Side-chain swaps in a nanobody modelled against Csm2

A helical surface that mixes nonpolar, aromatic and charged side chains poses a chemical problem: a binder must cover the greasy parts without leaving buried polar groups unpaired. The target here is the CRISPR system Cms protein Csm2 from Coriobacteriia, possibly a single domain of it, and the binder is a nanobody (VHH). All structures and binding effects are computed, and none is measured.

Target sequence: MAKKLVHMKLDDNLVLDEMNYADSAEKVMRRLSSERNKNNEAFCGLTTTKLRRLYSLVMNIYTKVGTLDDFEEHRTDLQYLKVKMAYEAGRDDSVKAFLSKTGLRELIGRIESYDQFILYCRYAESLVAYFKFYGGKE

Starting nanobody: QVQLVESGGGLVQPGRSLRLSCAASGYILEFVQVAWYRQAPGKQRELVASIFVFGDTKYADSVKGRFTISRDNGKNTVYLQMNSLKPEDTAVYYCNVGVGRYWGQGTQVTVSS

Structure prediction before any mutation:
Amino acid sequence: MAKKLVHMKLDDNLVLDEMNYADSAEKVMRRLSSERNKNNEAFCGLTTTKLRRLYSLVMNIYTKVGTLDDFEEHRTDLQYLKVKMAYEAGRDDSVKAFLSKTGLRELIGRIESYDQFILYCRYAESLVAYFKFYGGKE
Amino acid sequence: QVQLVESGGGLVQPGRSLRLSCAASGYILEFVQVAWYRQAPGKQRELVASIFVFGDTKYADSVKGRFTISRDNGKNTVYLQMNSLKPEDTAVYYCNVGVGRYWGQGTQVTVSS
């Protein structure tokens, strides 16, 4: 029986799997690099400092989790991650727009397994890589 | 095609130092988290050190103060400087990128009197 690919679906426009997560991240980040907000800023006005903060929230959980048992121990941390990202979005319109357009916060609610958590982390890292690739500032 | 090549392992006496290297091709290490793991015979693979995209580092408690992870983006290489080596550090050391996706073949470190 063929092994089924780990996947997550946010909506009809964003379905992540082990084969496409980097391409999906690049497509989103290329678009954000060309779009401009009301202040004529790319990436929704997001800066390296703001992105570092969001990325750290994800990777702090990742470094604690090394096995399925570790993931189950830290499953409630995913709920707090969602809340922490909502807090950051509520106090910063650039973060709010970035999280909305990348799906980074909403995807947290789609994580049901360890393998899906790993896929989410790979997507997050890919967003960071393409932010730097497409010339994100500060 | 991603290739990771670890090097720098060997047999050393307790208290000595080694510097491990992880050289990458097909993957730019500047833009990703890079981690060193180790696996001793009969043990599970364990995280030793990580360096994150923005330069932050984390270490296992057993190696804090003795090991240092660093990155040379010009050479697309990550290093693990291992000082004050102990017999307990004996293991095969692996570098990893892609959040668990790509692994090197490993380099043996043996600390023995």

Residues are numbered sequentially along each chain, without an antibody numbering scheme. In the starting model, the binder's CDR1 lies against target Glu125, Ala129 and Lys132, its CDR2 around target Tyr55, and its CDR3 around target Arg122. Every swap is made in the binder, on the best design so far, which is initially the starting nanobody.

1. Phe52Leu (CDR2) with Val99Phe (CDR3) improves predicted binding relative to the starting design. Leu52 keeps the contacts with target Tyr55 and Met59 but gives up Thr63. Val99 sits against target Tyr62, Ile118, Cys121 and Arg122; Phe99 retains these and the backbone hydrogen bond to Arg122, and also reaches Met59 and Glu125. Elsewhere, binder Tyr37 gains a hydrogen bond to target Tyr62, and binder Val53 meets target Glu125. The ring may fill this largely nonpolar patch better, although neither swap is isolated. Both are carried forward.

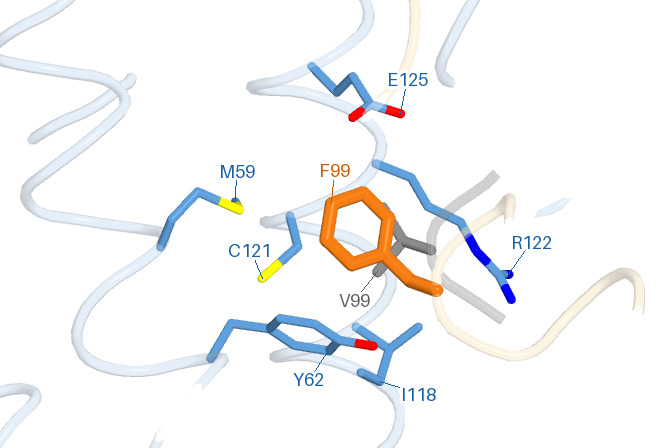
Val99Phe among target Met59, Tyr62, Ile118, Cys121, Arg122 and Glu125, with the old side chain in gray, the new one in orange and target residues in blue. Throughout, dashed lines are the polar contacts of just the one model drawn; the text counts only contacts that most of the models share.

2. With Gly98Pro and Arg101Ser, both in CDR3, the predicted hold on the target is far looser. Gly98 makes a backbone hydrogen bond to target Arg122, while Arg101 hydrogen-bonds to target Tyr21 and lies near the like charge of Arg122. The variant cannot be placed reliably, so its contacts are unknown. Proline may distort the loop, or serine may be too short to replace the arginine's bond. The pair is dropped.

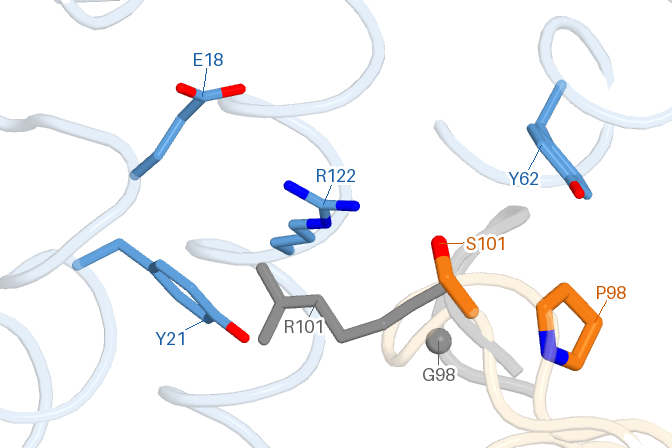
Arg101Ser and Gly98Pro with target Glu18, Tyr21, Tyr62 and Arg122.

3. For Ser50Tyr (CDR2) with Phe99Asp, the computed result is a large loss of binding against the best design so far. Ser50 only grazes target Thr63, whereas Phe99 is extensively engaged. No dependable complex emerges for the variant. A carboxylate would plausibly be costly among nonpolar groups and beside target Glu125, and the bulk of Tyr50 could add crowding. Neither is kept.

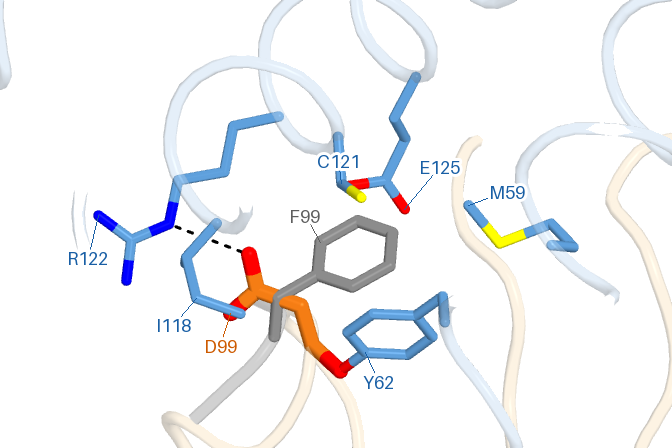
Phe99Asp with target Met59, Tyr62, Ile118, Cys121, Arg122 and Glu125.

4. The effect of Phe54Tyr (CDR2) is predicted engagement comparable to the best design so far. Phe54 rests against target Thr48, Leu51, Arg52, Tyr55 and Val128. Tyr54 keeps most of these, losing Leu51 and a backbone hydrogen bond to Arg52, while binder Gln33 picks up target Met59. The ring appears to do the work, with the hydroxyl adding no net benefit. Phe54 stays.

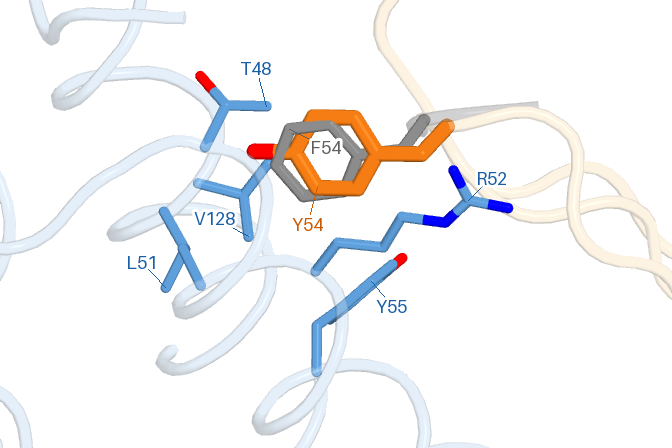
Phe54Tyr with target Thr48, Leu51, Arg52, Tyr55 and Val128.

5. Phe99Tyr with Arg101Asp greatly weakens predicted binding. In principle, Asp101 replaces repulsion from target Arg122 with attraction, but it also removes the side chain that bonds to target Tyr21. Tyr99 brings a hydroxyl into a mostly nonpolar setting. The variant's position on the target is too uncertain to tell these effects apart, and both swaps are discarded.

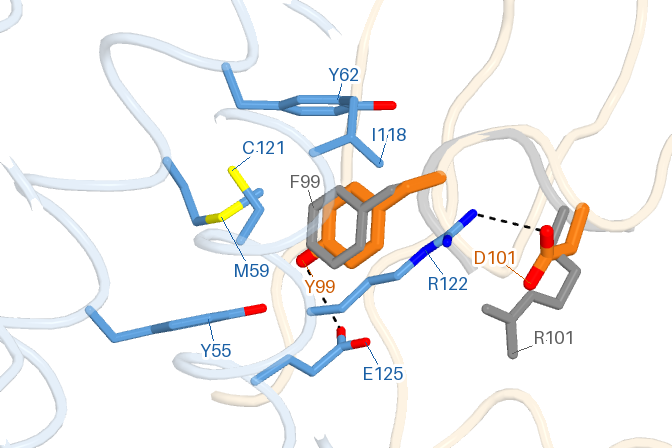
Phe99Tyr and Arg101Asp with target Tyr55, Met59, Tyr62, Ile118, Cys121, Arg122 and Glu125.

6. Leu52Trp tightens the predicted hold on the target. Leu52 touches target Tyr55 and Met59; Trp52 leaves Tyr55 and spreads across Ser56, Met59, Asn60 and Thr63. Binder Gln33 also gains contact with target Met59. The broad indole probably suits this stretch of helix because it can cover both the methionine and its polar neighbours. As the only swap, it accounts for the gain, and it is carried forward.

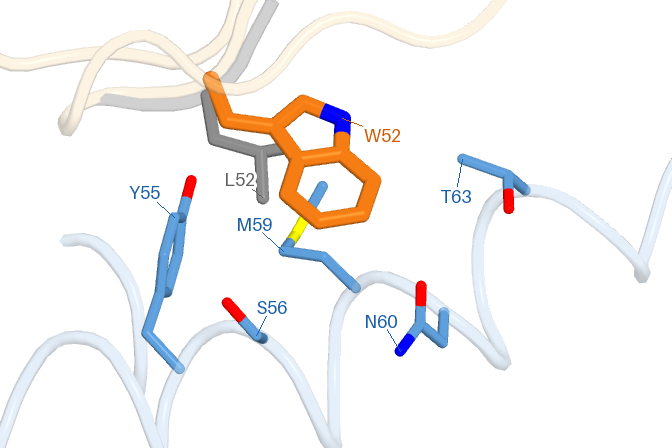
Leu52Trp with target Tyr55, Ser56, Met59, Asn60 and Thr63.

7. For Phe99Gly, the result is a large predicted loss of binding. The swap deletes the ring that lies against target Met59, Tyr62, Cys121, Arg122 and Glu125, and the model no longer finds a trustworthy binding arrangement. An unfilled patch and a more flexible CDR3 are both likely costs. This single swap shows how much the modelled interface depends on Phe99, which is retained.

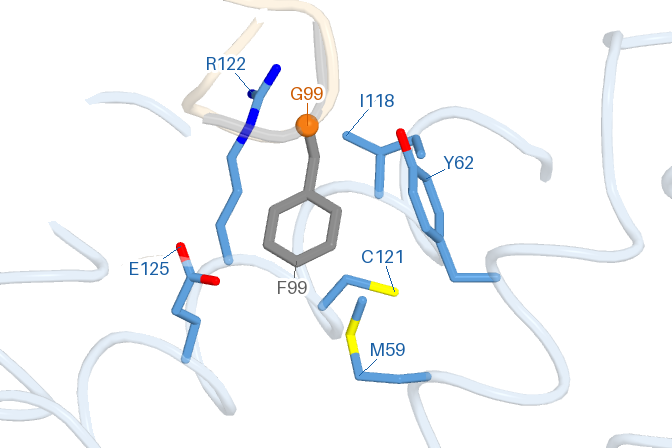
Phe99Gly, laid onto the earlier design's pose, with target Met59, Tyr62, Ile118, Cys121, Arg122 and Glu125.

8. With Phe31Leu (CDR1) and Gly98Phe, predicted engagement is reduced relative to the best design so far. Phe31 lies against target Ala129 and Lys132, whereas Leu31 here only brushes Glu125 and Ala129. Phe98 keeps the backbone bond to target Arg122 and adds contact with Tyr21, Arg122 and Glu125. The added bulk may shift the loops, or may simply fail to offset the looser CDR1 contact. The pair is not adopted.

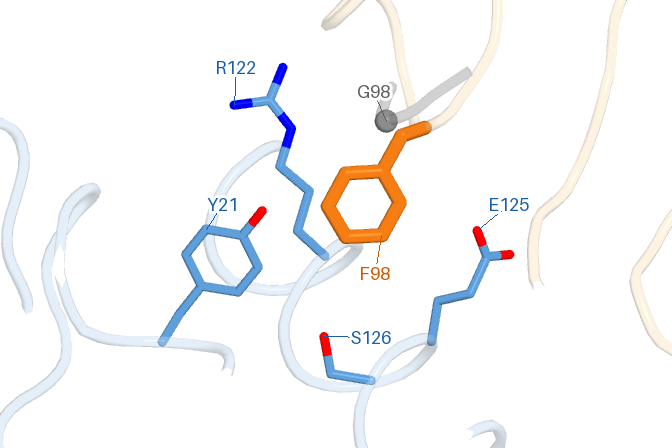
Gly98Phe with target Tyr21, Arg122, Glu125 and Ser126.

9. Phe31Tyr with Asn96Arg (CDR3) weakens predicted binding. Tyr31 preserves the contacts with target Ala129 and Lys132. Asn96 is only marginally in touch with target Tyr62; Arg96 hydrogen-bonds to it, but the bond from binder Tyr37 disappears. One bond thus replaces another, perhaps at the price of confining a long, charged side chain, though Tyr31 may also contribute. Neither is retained.

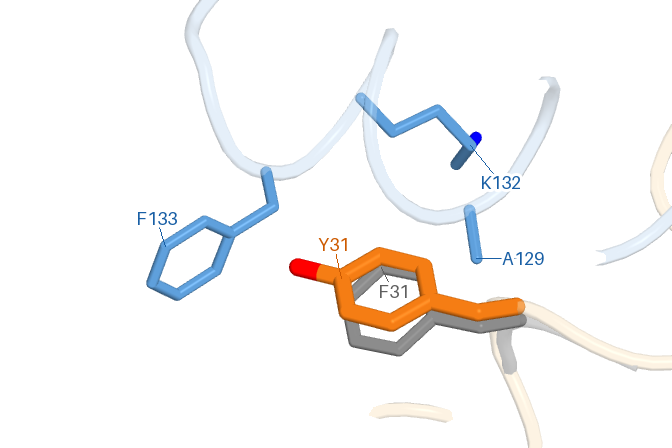
Phe31Tyr with target Ala129, Lys132 and Phe133.

10. Val32His (CDR1) leaves the predicted hold neither tighter nor looser. Val32 leans against target Glu125, and His32 keeps that contact while adding a hydrogen bond. A donor suits a carboxylate, but the bond may only repay the cost of stripping water from both partners. Val32 remains.

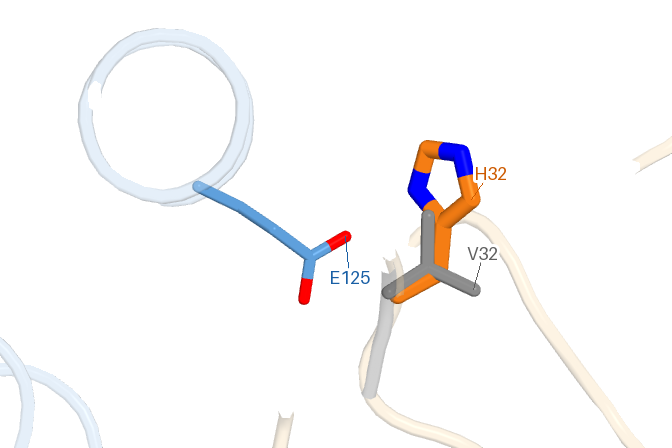
Val32His with target Glu125.

11. For Phe31Pro with Phe99Tyr, the computed result is a large loss of binding. Pro31 gives up target Ala129 and Lys132 and makes no lasting contact in their place. Tyr99 keeps the phenylalanine's contacts, touches target Ile118, and adds hydrogen bonds to Tyr55 and Glu125. The lost CDR1 contact is a plausible cause, but both variants containing Tyr99 fare poorly, so its hydroxyl cannot be assumed harmless. Both swaps are dropped.

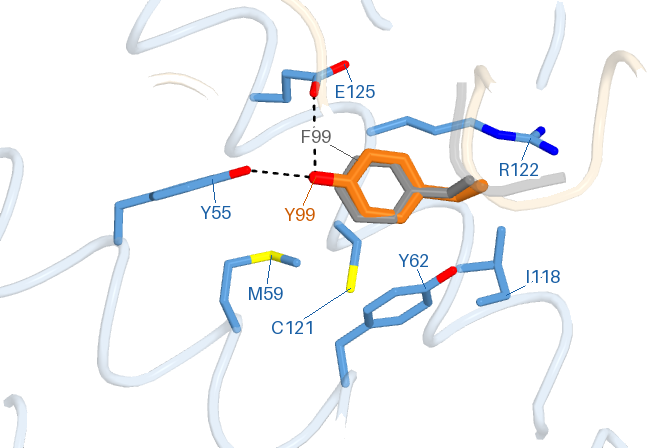
Phe99Tyr with target Tyr55, Met59, Tyr62, Ile118, Cys121, Arg122 and Glu125.

12. Glu30Tyr (CDR1) with Phe54Glu sharply reduces predicted engagement. Glu30 is at the fringe, just reaching target Lys132, while Phe54 covers the patch around target Leu51, Tyr55 and Val128. The modelled placement is too doubtful to yield new contacts. Exchanging that ring for a charge seems the likelier cause, despite the nearby target Arg52, but it is not isolated. Neither is kept.

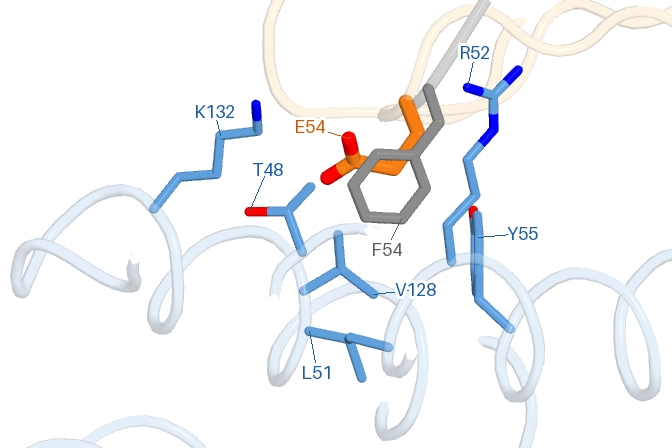
Phe54Glu with target Thr48, Leu51, Arg52, Tyr55, Val128 and Lys132.

13. Phe54Gln with Gly98Asp greatly weakens predicted binding. Gln54 makes a backbone hydrogen bond to target Arg52 and touches Val128 and Lys132, but abandons Thr48, Leu51 and Tyr55. Asp98 keeps the backbone bond to target Arg122 and lies against it, yet brings its charge close to Glu125. The binder appears to shift: its Phe31 leaves target Ala129 and Lys132, its Gln33 trades target Met59 for Tyr62, its Leu47 also meets Tyr62, and its Gln44 bonds to target Asp69. Lost aromatic cover and charge repulsion may both matter, and the pair is discarded.

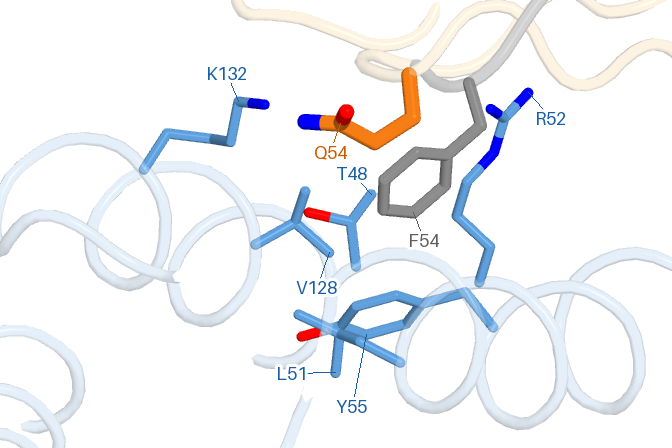
Phe54Gln with target Thr48, Leu51, Arg52, Tyr55, Val128 and Lys132.

14. With Val32Asn, the predicted hold is essentially unchanged. Like valine, asparagine rests against target Glu125 without hydrogen-bonding to it. The position seems tolerant of polar side chains, but polarity alone brings no advantage. Val32 is again retained.

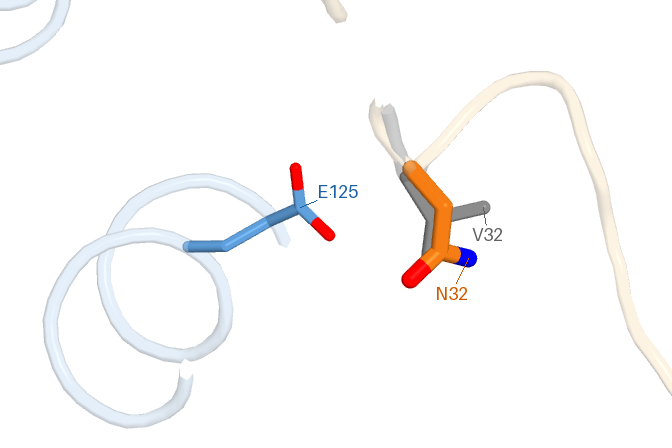
Val32Asn with target Glu125.

15. For Phe31Leu with Val32Thr, the result is a predicted gain in binding over the best design so far. Leu31 now keeps the phenylalanine's contacts with target Ala129 and Lys132, unlike in variant 8. Thr32 replaces simple contact with target Glu125 by a hydrogen bond. Threonine may offer a donor while preserving valine's branched shape, but His32 also bonds there without benefit, and neither swap is tested alone. Both are carried forward.

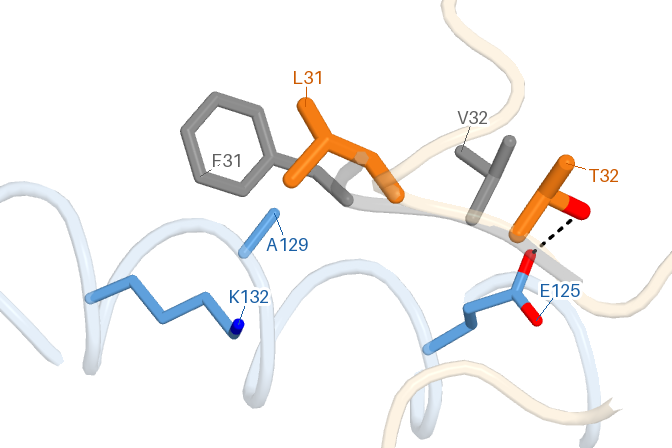
Phe31Leu and Val32Thr with target Glu125, Ala129 and Lys132.

Variant 15 is the best design overall, combining Phe31Leu, Val32Thr, Phe52Trp and Val99Phe. Its predicted binding is far better than that of the starting nanobody, and its interface is modelled with confidence.

Final nanobody: QVQLVESGGGLVQPGRSLRLSCAASGYILELTQVAWYRQAPGKQRELVASIWVFGDTKYADSVKGRFTISRDNGKNTVYLQMNSLKPEDTAVYYCNVGFGRYWGQGTQVTVSS

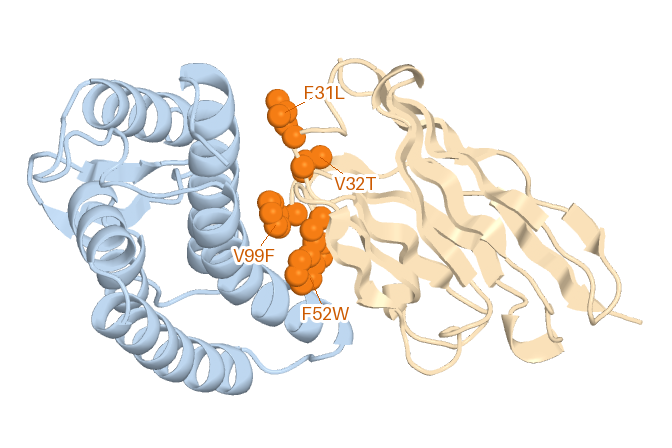
The whole final complex, with the target in pale blue, the binder in pale orange and side chains that differ from the start as orange spheres.

Against this target, the predictions favor an interface carried by aromatic side chains at binder positions 52, 54 and 99. Trp52 covers target Ser56, Met59, Asn60 and Thr63. Phe54, for which tyrosine is comparable, covers the patch around target Leu51, Tyr55 and Val128. Phe99 sits among target Met59, Tyr62, Ile118, Cys121, Arg122 and Glu125. In support, the predictions favor a nonpolar residue at binder position 31 that reaches target Ala129 and Lys132, paired in the best design with a compact donor at 32 facing target Glu125. The final model also has backbone hydrogen bonds from binder Gln33 to target Glu125 and from binder Gly98 to target Arg122, and a salt bridge between binder Asp56 and target Arg52.

The predictions most directly disfavor removing the side chain at binder position 99. On the weaker evidence of paired swaps, they also disfavor aspartate or tyrosine at 99, glutamate or glutamine at 54, proline at 31, and replacing Gly98 or Arg101, even though Arg101 sits near a like charge. Added hydrogen bonds alone do not reliably improve predicted binding.